# Mutants of a helical minibinder against FlgC

Target, the bacterial flagellar basal-body rod protein FlgC: MFNTIDVLASGLSAARTRVNVLASNIANAETTSTPEGGPYKRRDVVQVATSASSTFSSTLDRLSLYRPSIQAVIADQSEPRKLYQPGHPDADKEGYVAYPNINIVSTMTDLMSASRLYQANVTALESARRMEQEAIRLSQRF

Starting binder, 63 residues: SETEEIKNYIETLTKAIKVIERLIDYFEKYGGGLASKEFIKKLKDLVKFVKELKQEQINKLKQ

A model of the two together, with the target as the first chain:
């Protein structure tokens, strides 16, 4: 098995997840009402340690520290932002509307970084696959 | 279903594009020196990237 392509494919999947989550947060940055009730809750991609347990059982387990990290998508549970908009359909009795706790500019900056990483992973994977195809072609001359 | 998930993602990307484009328009009209020309260019590159992602999803529906 060619381990380099597997590592790059995992990195591409992780980068894609981050892009998707950030795009969703941007798309819903002003969503004040959801089917679950209340405003859209920001989603965060967090690093989940894969061998973070205190037990490493083998040399092979130590190599797992170089694997692409496992990511989890979690919903932010912090208190929403409230703005005074008494004419808004979702305003409460005091005239306040609850908005998602999303900083749009900072989220866009994060998405810029995530898009660069995603594009780099695509390029790296394409290069790795071309090198693999060349190796196969050379082996066929024997 | 996978088709419904693709359609929902296209809608999400479309909304994200609109938000980014609205911010670009605001900075071009009212930003003065508040947003650098370099940052505005990065936002425009970001819109292009998200539009490309959206087109990839649209192409999946045609298959």
């Amino acid at each position: 098995m060619f381990n380099t392509i597997d590592v790059l494919a995992s990195g591409l999947s992780a980068a894609r997840t981050r892009v998707n989550v950030l795009a969703s947060n941007i798309a819903n940055a002003e969503t004040t009402s959801t089917p679950e009730g209340g405003p859209y809750k920001r989603r965060d991609v967090v690093q989940v340690a894969t061998s973070a347990s205190s037990t490493f059982s083998s040399t092979l387990d130590r190599l797992s520290l170089y694997r692409p990290s496992i990511q989890a998508v979690i919903a932010d549970q912090s208190e929403p932002r409230k703005l005074y908009q008494p004419g808004h359909p979702d305003a409460d009795k005091e005239g306040y509307v609850a908005y998602p706790n999303i900083n749009i500019v900072s989220t866009m900056t994060d998405l810029m970084s995530a898009s660069r990483l995603y594009q780099a992973n695509v390029t790296a994977l394409e290069s790795a696959r071309r090198m693999e195809q060349e190796a196969i072609r050379l082996s066929q001359r024997f | 279903s996978e088709t419904e998930e693709i359609k929902n993602y296209i809608e999400t990307l479309t909304k994200a594009i609109k938000v980014i484009e609205r911010l670009i328009d605001y900075f071009e009209k009212y930003g003065g020196g508040l947003a650098s020309k370099e940052f505005i260019k990065k936002l425009k590159d970001l819109v292009k990237f998200v539009k490309e992602l959206k087109q990839e999803q649209i192409n999946k529906l045609k298959q």

The site on FlgC was mostly helical. One stretch ran from Arg16 to Glu30, mixing polar residues with Ala23, Ile26 and Ala27. The other, from Ile104 to Gln119, carried a hydrophobic patch of Met108, Leu111 and Met112. The binder's first helix lay mainly along the former, and its second mainly along the latter. All structures and outcomes here were computed, and none was checked by experiment.

## The second helix against Leu111 and Met112 of FlgC

Mutating phenylalanine 49 to methionine seemed to hurt predicted binding. The ring had rested against target Val19, Ser115, Tyr118 and Gln119, whereas methionine reached only Met112 and Ser115. Elsewhere the first helix gained some packing, but binder Tyr9 lost its hydrogen bond to target Asn20, and binder Phe39 and Lys42 left target Met112. A broad ring probably spanned this surface better than a narrow chain. The starting design remained the incumbent, the best design so far.

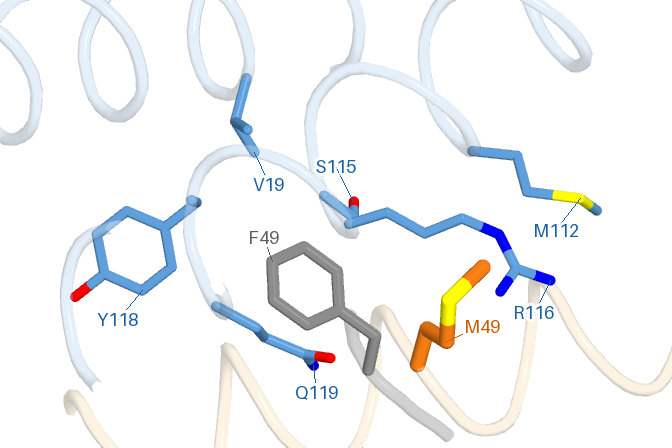
Phenylalanine 49 (gray) to methionine (orange), with target residues including Val19, Met112, Ser115 and Tyr118 in blue. Dashes in these pictures mark polar contacts in a single prediction; the discussion ignores those that don't recur across predictions.

Changing valine 50 to aspartate sharply lowered predicted binding. Valine had only grazed target Leu111, yet the mutant could not be placed reliably on FlgC. A charge in hydrophobic surroundings may have disturbed either the interface or the binder's own packing.

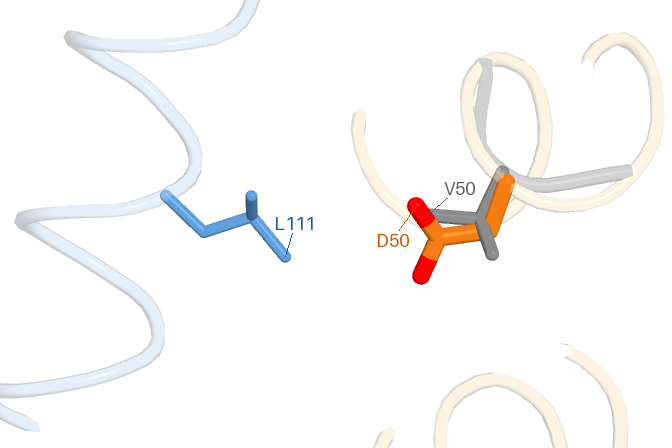
Valine 50 to aspartate, overlaid on the earlier design's pose, beside target Leu111.

It appeared that lysine 42 to tyrosine left modelled affinity far lower. Lysine had lain against target Met112, and with tyrosine no dependable binding arrangement emerged. The rigid ring may have been too bulky for a space that suited a flexible chain.

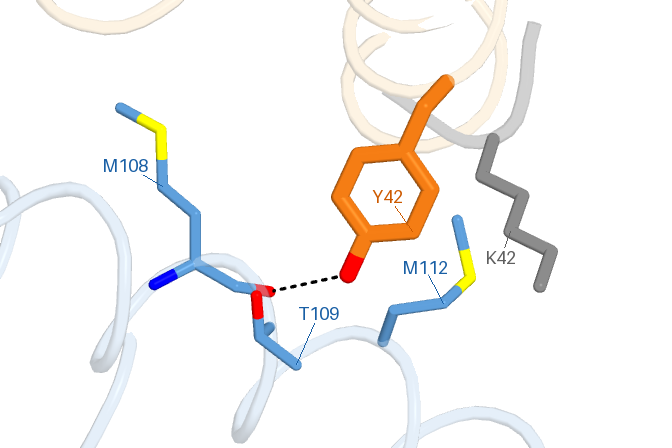
Lysine 42 to tyrosine, with target Met108, Thr109 and Met112.

## Behind the contact face

In silico, the affinity of the phenylalanine 27 to leucine mutant improved greatly over the incumbent. Neither side chain touched FlgC consistently, but binder Phe39 now reached target Val105, and binder Leu46 reached target Met108. The effect was presumably indirect, with the smaller residue letting the second helix settle against the patch. This mutant became the incumbent.

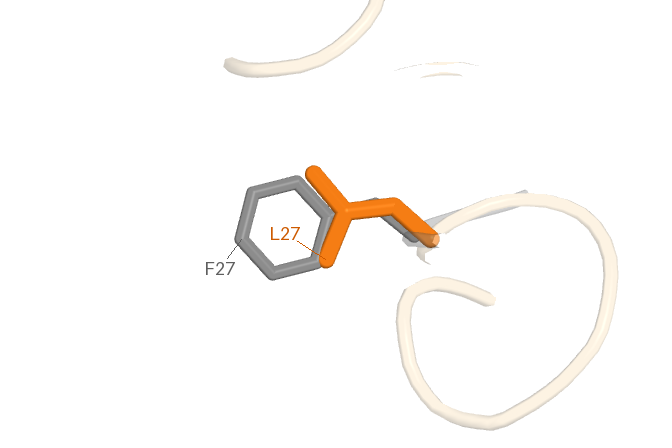
Phenylalanine 27 to leucine, with no target residue near enough to draw.

## Around Asn20, Ala23 and Met112 of FlgC

Modelled with the target, the tyrosine 9 to asparagine mutant was seemingly a much weaker binder. Tyrosine had both packed against and hydrogen-bonded to target Asn20, while the shorter asparagine made no lasting contact. Binder Phe39 also lost target Val105, and binder Leu43 and Leu46 lost target Met108. A new salt bridge from binder Glu56 to target Arg16 did not compensate. Polarity without reach was apparently insufficient.

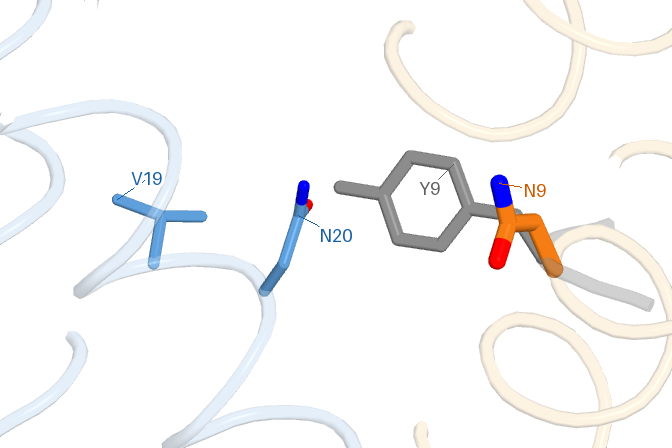
Tyrosine 9 to asparagine, with target Val19 and Asn20.

Phenylalanine 39 to leucine was a large predicted regression from the incumbent. The ring had covered target Val105 and Met112, but leucine merely brushed Met112. Binder Lys42 lost that methionine too, and binder Leu46 lost target Met108, suggesting that the ring helped seat its neighbours.

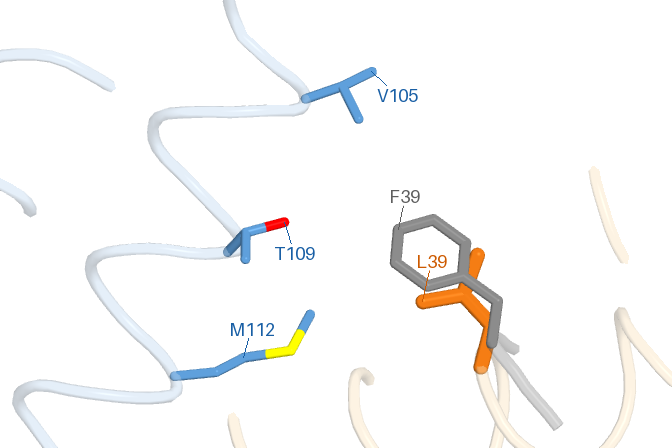
Phenylalanine 39 to leucine, with target Val105, Thr109 and Met112.

Tyrosine 9 to phenylalanine seemed to hurt computed binding badly. The ring still lay on target Asn20, and binder Thr12 gained contact with target Ala23, but the hydrogen bond vanished with the hydroxyl. Together with the asparagine mutant, this suggested that the position needed a polar group held far enough out to bond with Asn20.

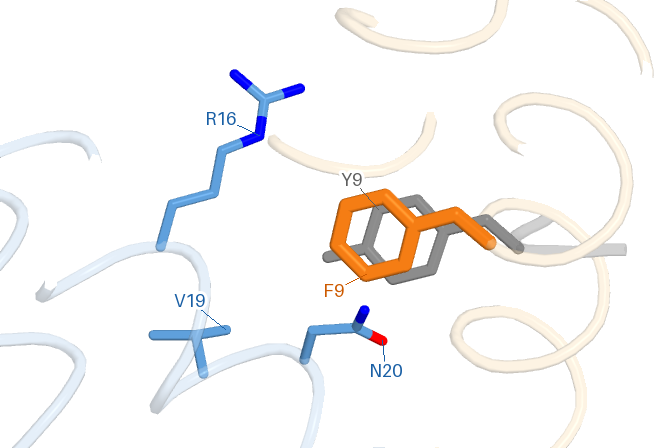
Tyrosine 9 to phenylalanine, with target Arg16, Val19 and Asn20.

Changing alanine 16 to leucine lowered predicted binding steeply. Alanine had nestled among target Ala23, Ile26 and Ala27. Leucine reached target Leu111 but gave up Ala27, and binder Phe39 lost target Val105. The extra bulk probably prevented the helices from approaching closely.

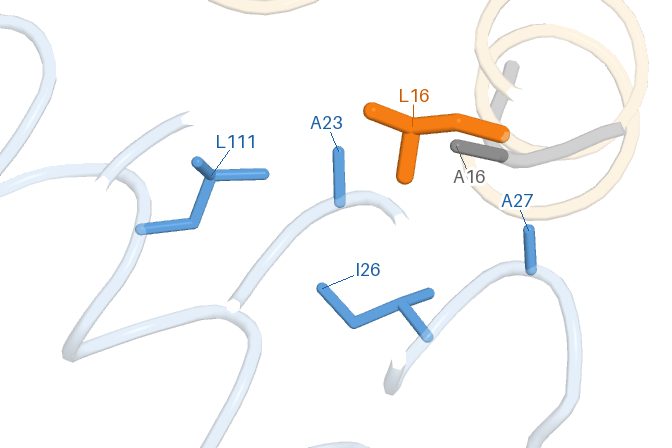
Alanine 16 to leucine, with target Ala23, Ile26, Ala27 and Leu111.

It seemed that leucine 13 to tyrosine left predicted affinity higher. Leucine had hardly reached target Ala23, whereas tyrosine packed against it and hydrogen-bonded to target Arg16 and Asn20. Binder Glu56 formed a salt bridge with Arg16, while binder Tyr9 lost its bond to Asn20. Tyr13 may have taken over that role while adding contacts of its own. The salt bridge was a less likely explanation, having also appeared in the unfavorable Asn9 mutant. The new incumbent carried both Tyr13 and Leu27.

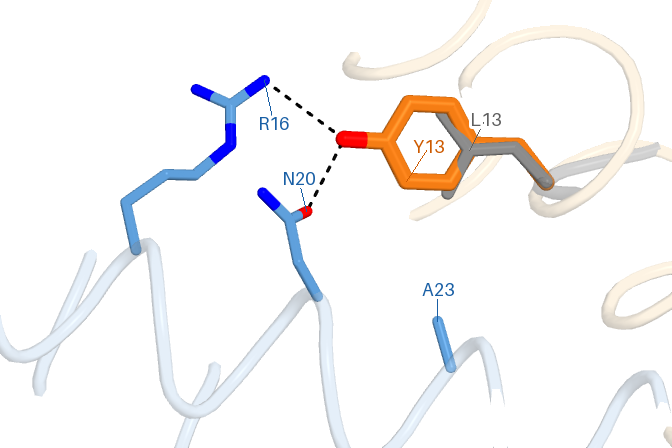
Leucine 13 to tyrosine, with target Arg16, Asn20 and Ala23.

## The flanks and the methionine patch

The computed affinity of the lysine 15 to arginine mutant was on par with the incumbent. Arginine kept the packing against target Ala27 and added hydrogen bonds to its backbone and to target Asn28 and Thr31. These bonds may have done little more than replace bonds to water. Lysine was retained.

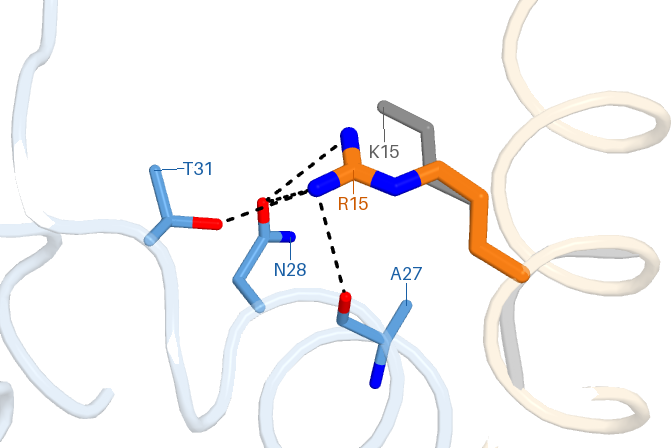
Lysine 15 to arginine, with target Ala27, Asn28 and Thr31.

In the modelled complex, the lysine 42 to leucine mutant was seemingly no different as a binder. Both side chains leaned on target Met112, so the charge appeared dispensable. Given the earlier tyrosine result, the position seemed to accept an aliphatic chain more readily than a large ring. The mutation was not kept.

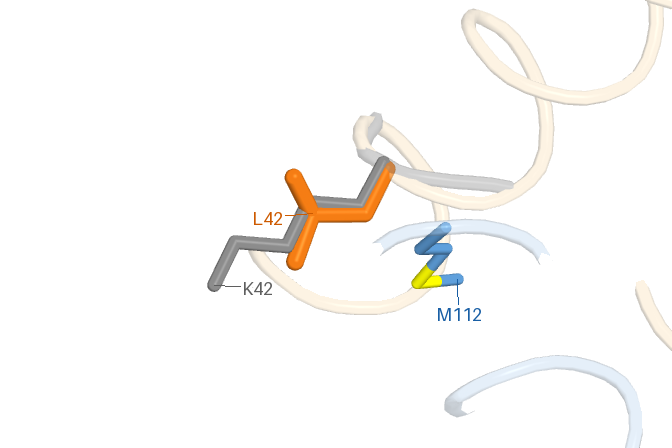
Lysine 42 to leucine, beside target Met112.

Tyrosine 30 to asparagine brought essentially no predicted change from the incumbent. Neither residue held a contact with FlgC, consistent with a position outside the interface, and tyrosine stayed.

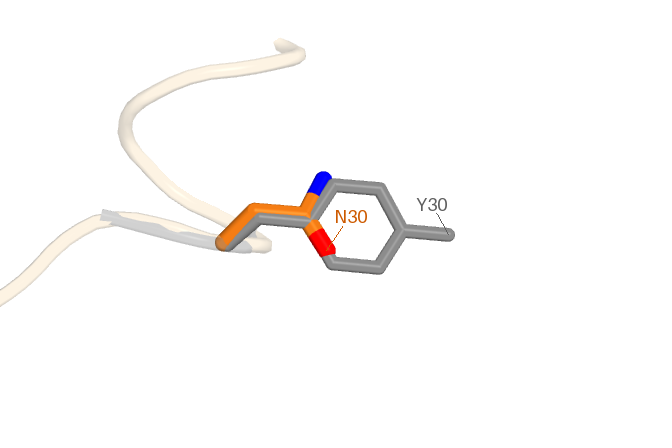
Tyrosine 30 to asparagine, with no target residue within drawing range.

Leucine 46 to tyrosine seemed to damage predicted binding severely. Leucine had sat amid target Met108, Leu111 and Met112, and the mutant yielded no trustworthy placement. This hydrophobic patch probably lacked both room for the ring and a partner for its hydroxyl.

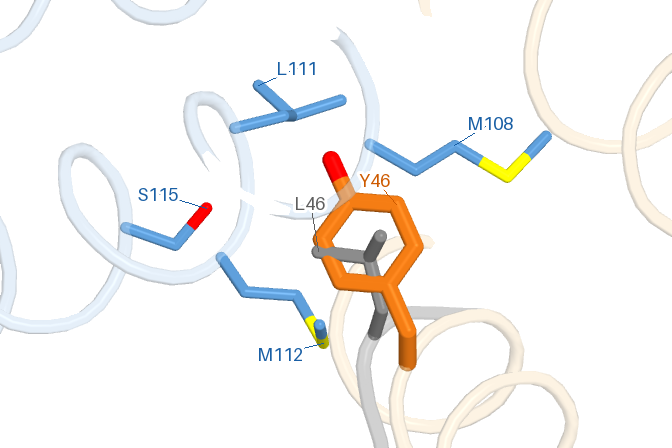
Leucine 46 to tyrosine, with target Met108, Leu111, Met112 and Ser115.

## Along the first helix

Changing threonine 3 to isoleucine left predicted binding intact. Near the binder's amino terminus, neither residue engaged FlgC steadily, so the added hydrophobic surface presumably had nothing to meet. The incumbent stood.

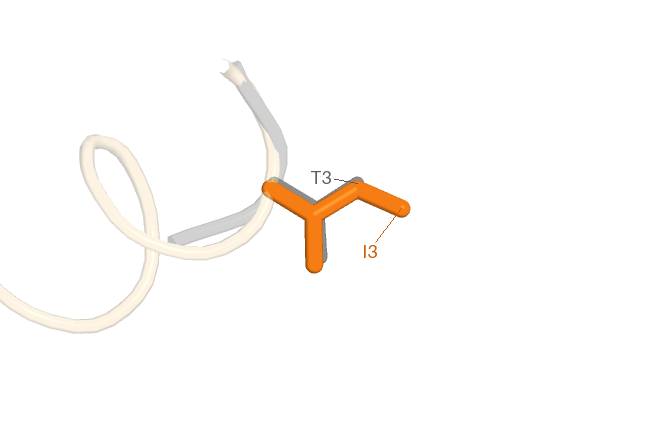
Threonine 3 to isoleucine, with no target residue close enough to show.

Valine 19 to alanine appeared to leave modelled affinity about where it was. The binder's valine had packed against target Ile26, while alanine only skimmed Ile26, Ile104 and Met108. Binder Ala16 lost target Ala27, and binder Arg22 lost its salt bridge to target Glu30. The contacts did not explain why these losses cost so little. Valine was retained.

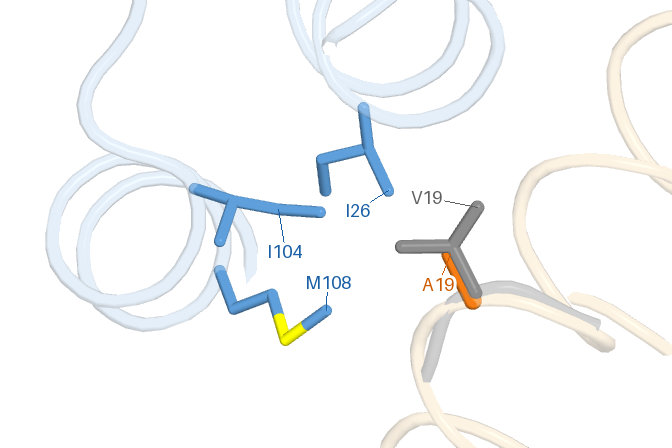
Binder valine 19 to alanine, with target Ile26, Ile104 and Met108.

In silico, the affinity of the threonine 12 to tyrosine mutant fell far below the incumbent's. Threonine had fitted against target Ser24, but tyrosine made only glancing contact with Ala23, Ser24, Ala27 and Asn28. Binder Leu46 also lost target Met108. As at position 16, a large residue may have held the helices apart.

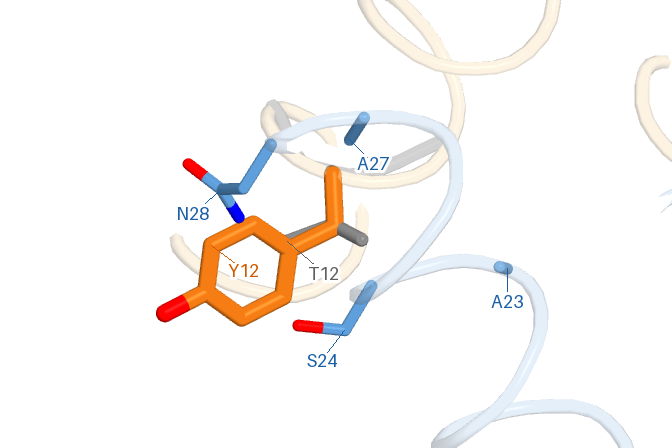
Threonine 12 to tyrosine, with target Ala23, Ser24, Ala27 and Asn28.

## The whole interface

The best design combined leucine 13 to tyrosine with phenylalanine 27 to leucine. It ranked far above the start, and its interface was predicted with confidence.

Final sequence: SETEEIKNYIETYTKAIKVIERLIDYLEKYGGGLASKEFIKKLKDLVKFVKELKQEQINKLKQ

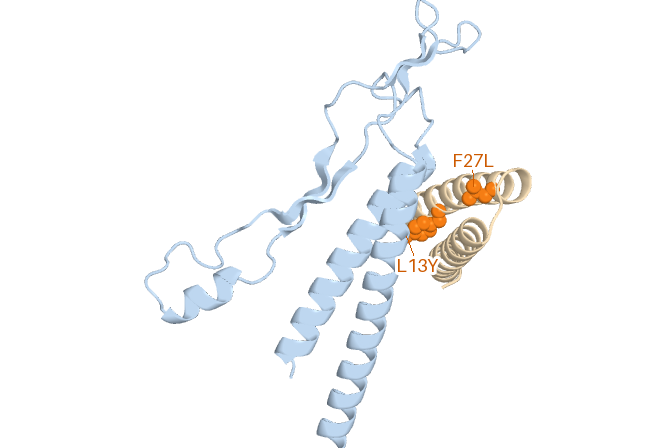
The final complex, with FlgC pale blue, the binder pale orange, and binder Tyr13 and Leu27 as orange spheres.

On the binder's second helix, the predictions favored a well-fitted hydrophobic face. Leu43 and Leu46 covered the target's methionine patch, and phenylalanine did better than the non-aromatic replacements tried at 39 and 49. Position 42 accepted lysine or leucine. Tyrosine at 42 or 46 and aspartate at 50 were the substitutions to avoid most clearly.

On the first helix, they favored small residues at 12 and 16, facing target Ala23, Ser24 and Ala27. They also favored tyrosines at 9 and 13, with a hydroxyl reaching target Asn20, and leucine over phenylalanine at 27, away from the contact face. Binder positions 3, 15, 19 and 30 tolerated the changes tried, without benefit. Overall, the predictions favored keeping a hydrogen bond to target Asn20, covering target Met108 and Met112, and avoiding extra bulk where the helices met closely.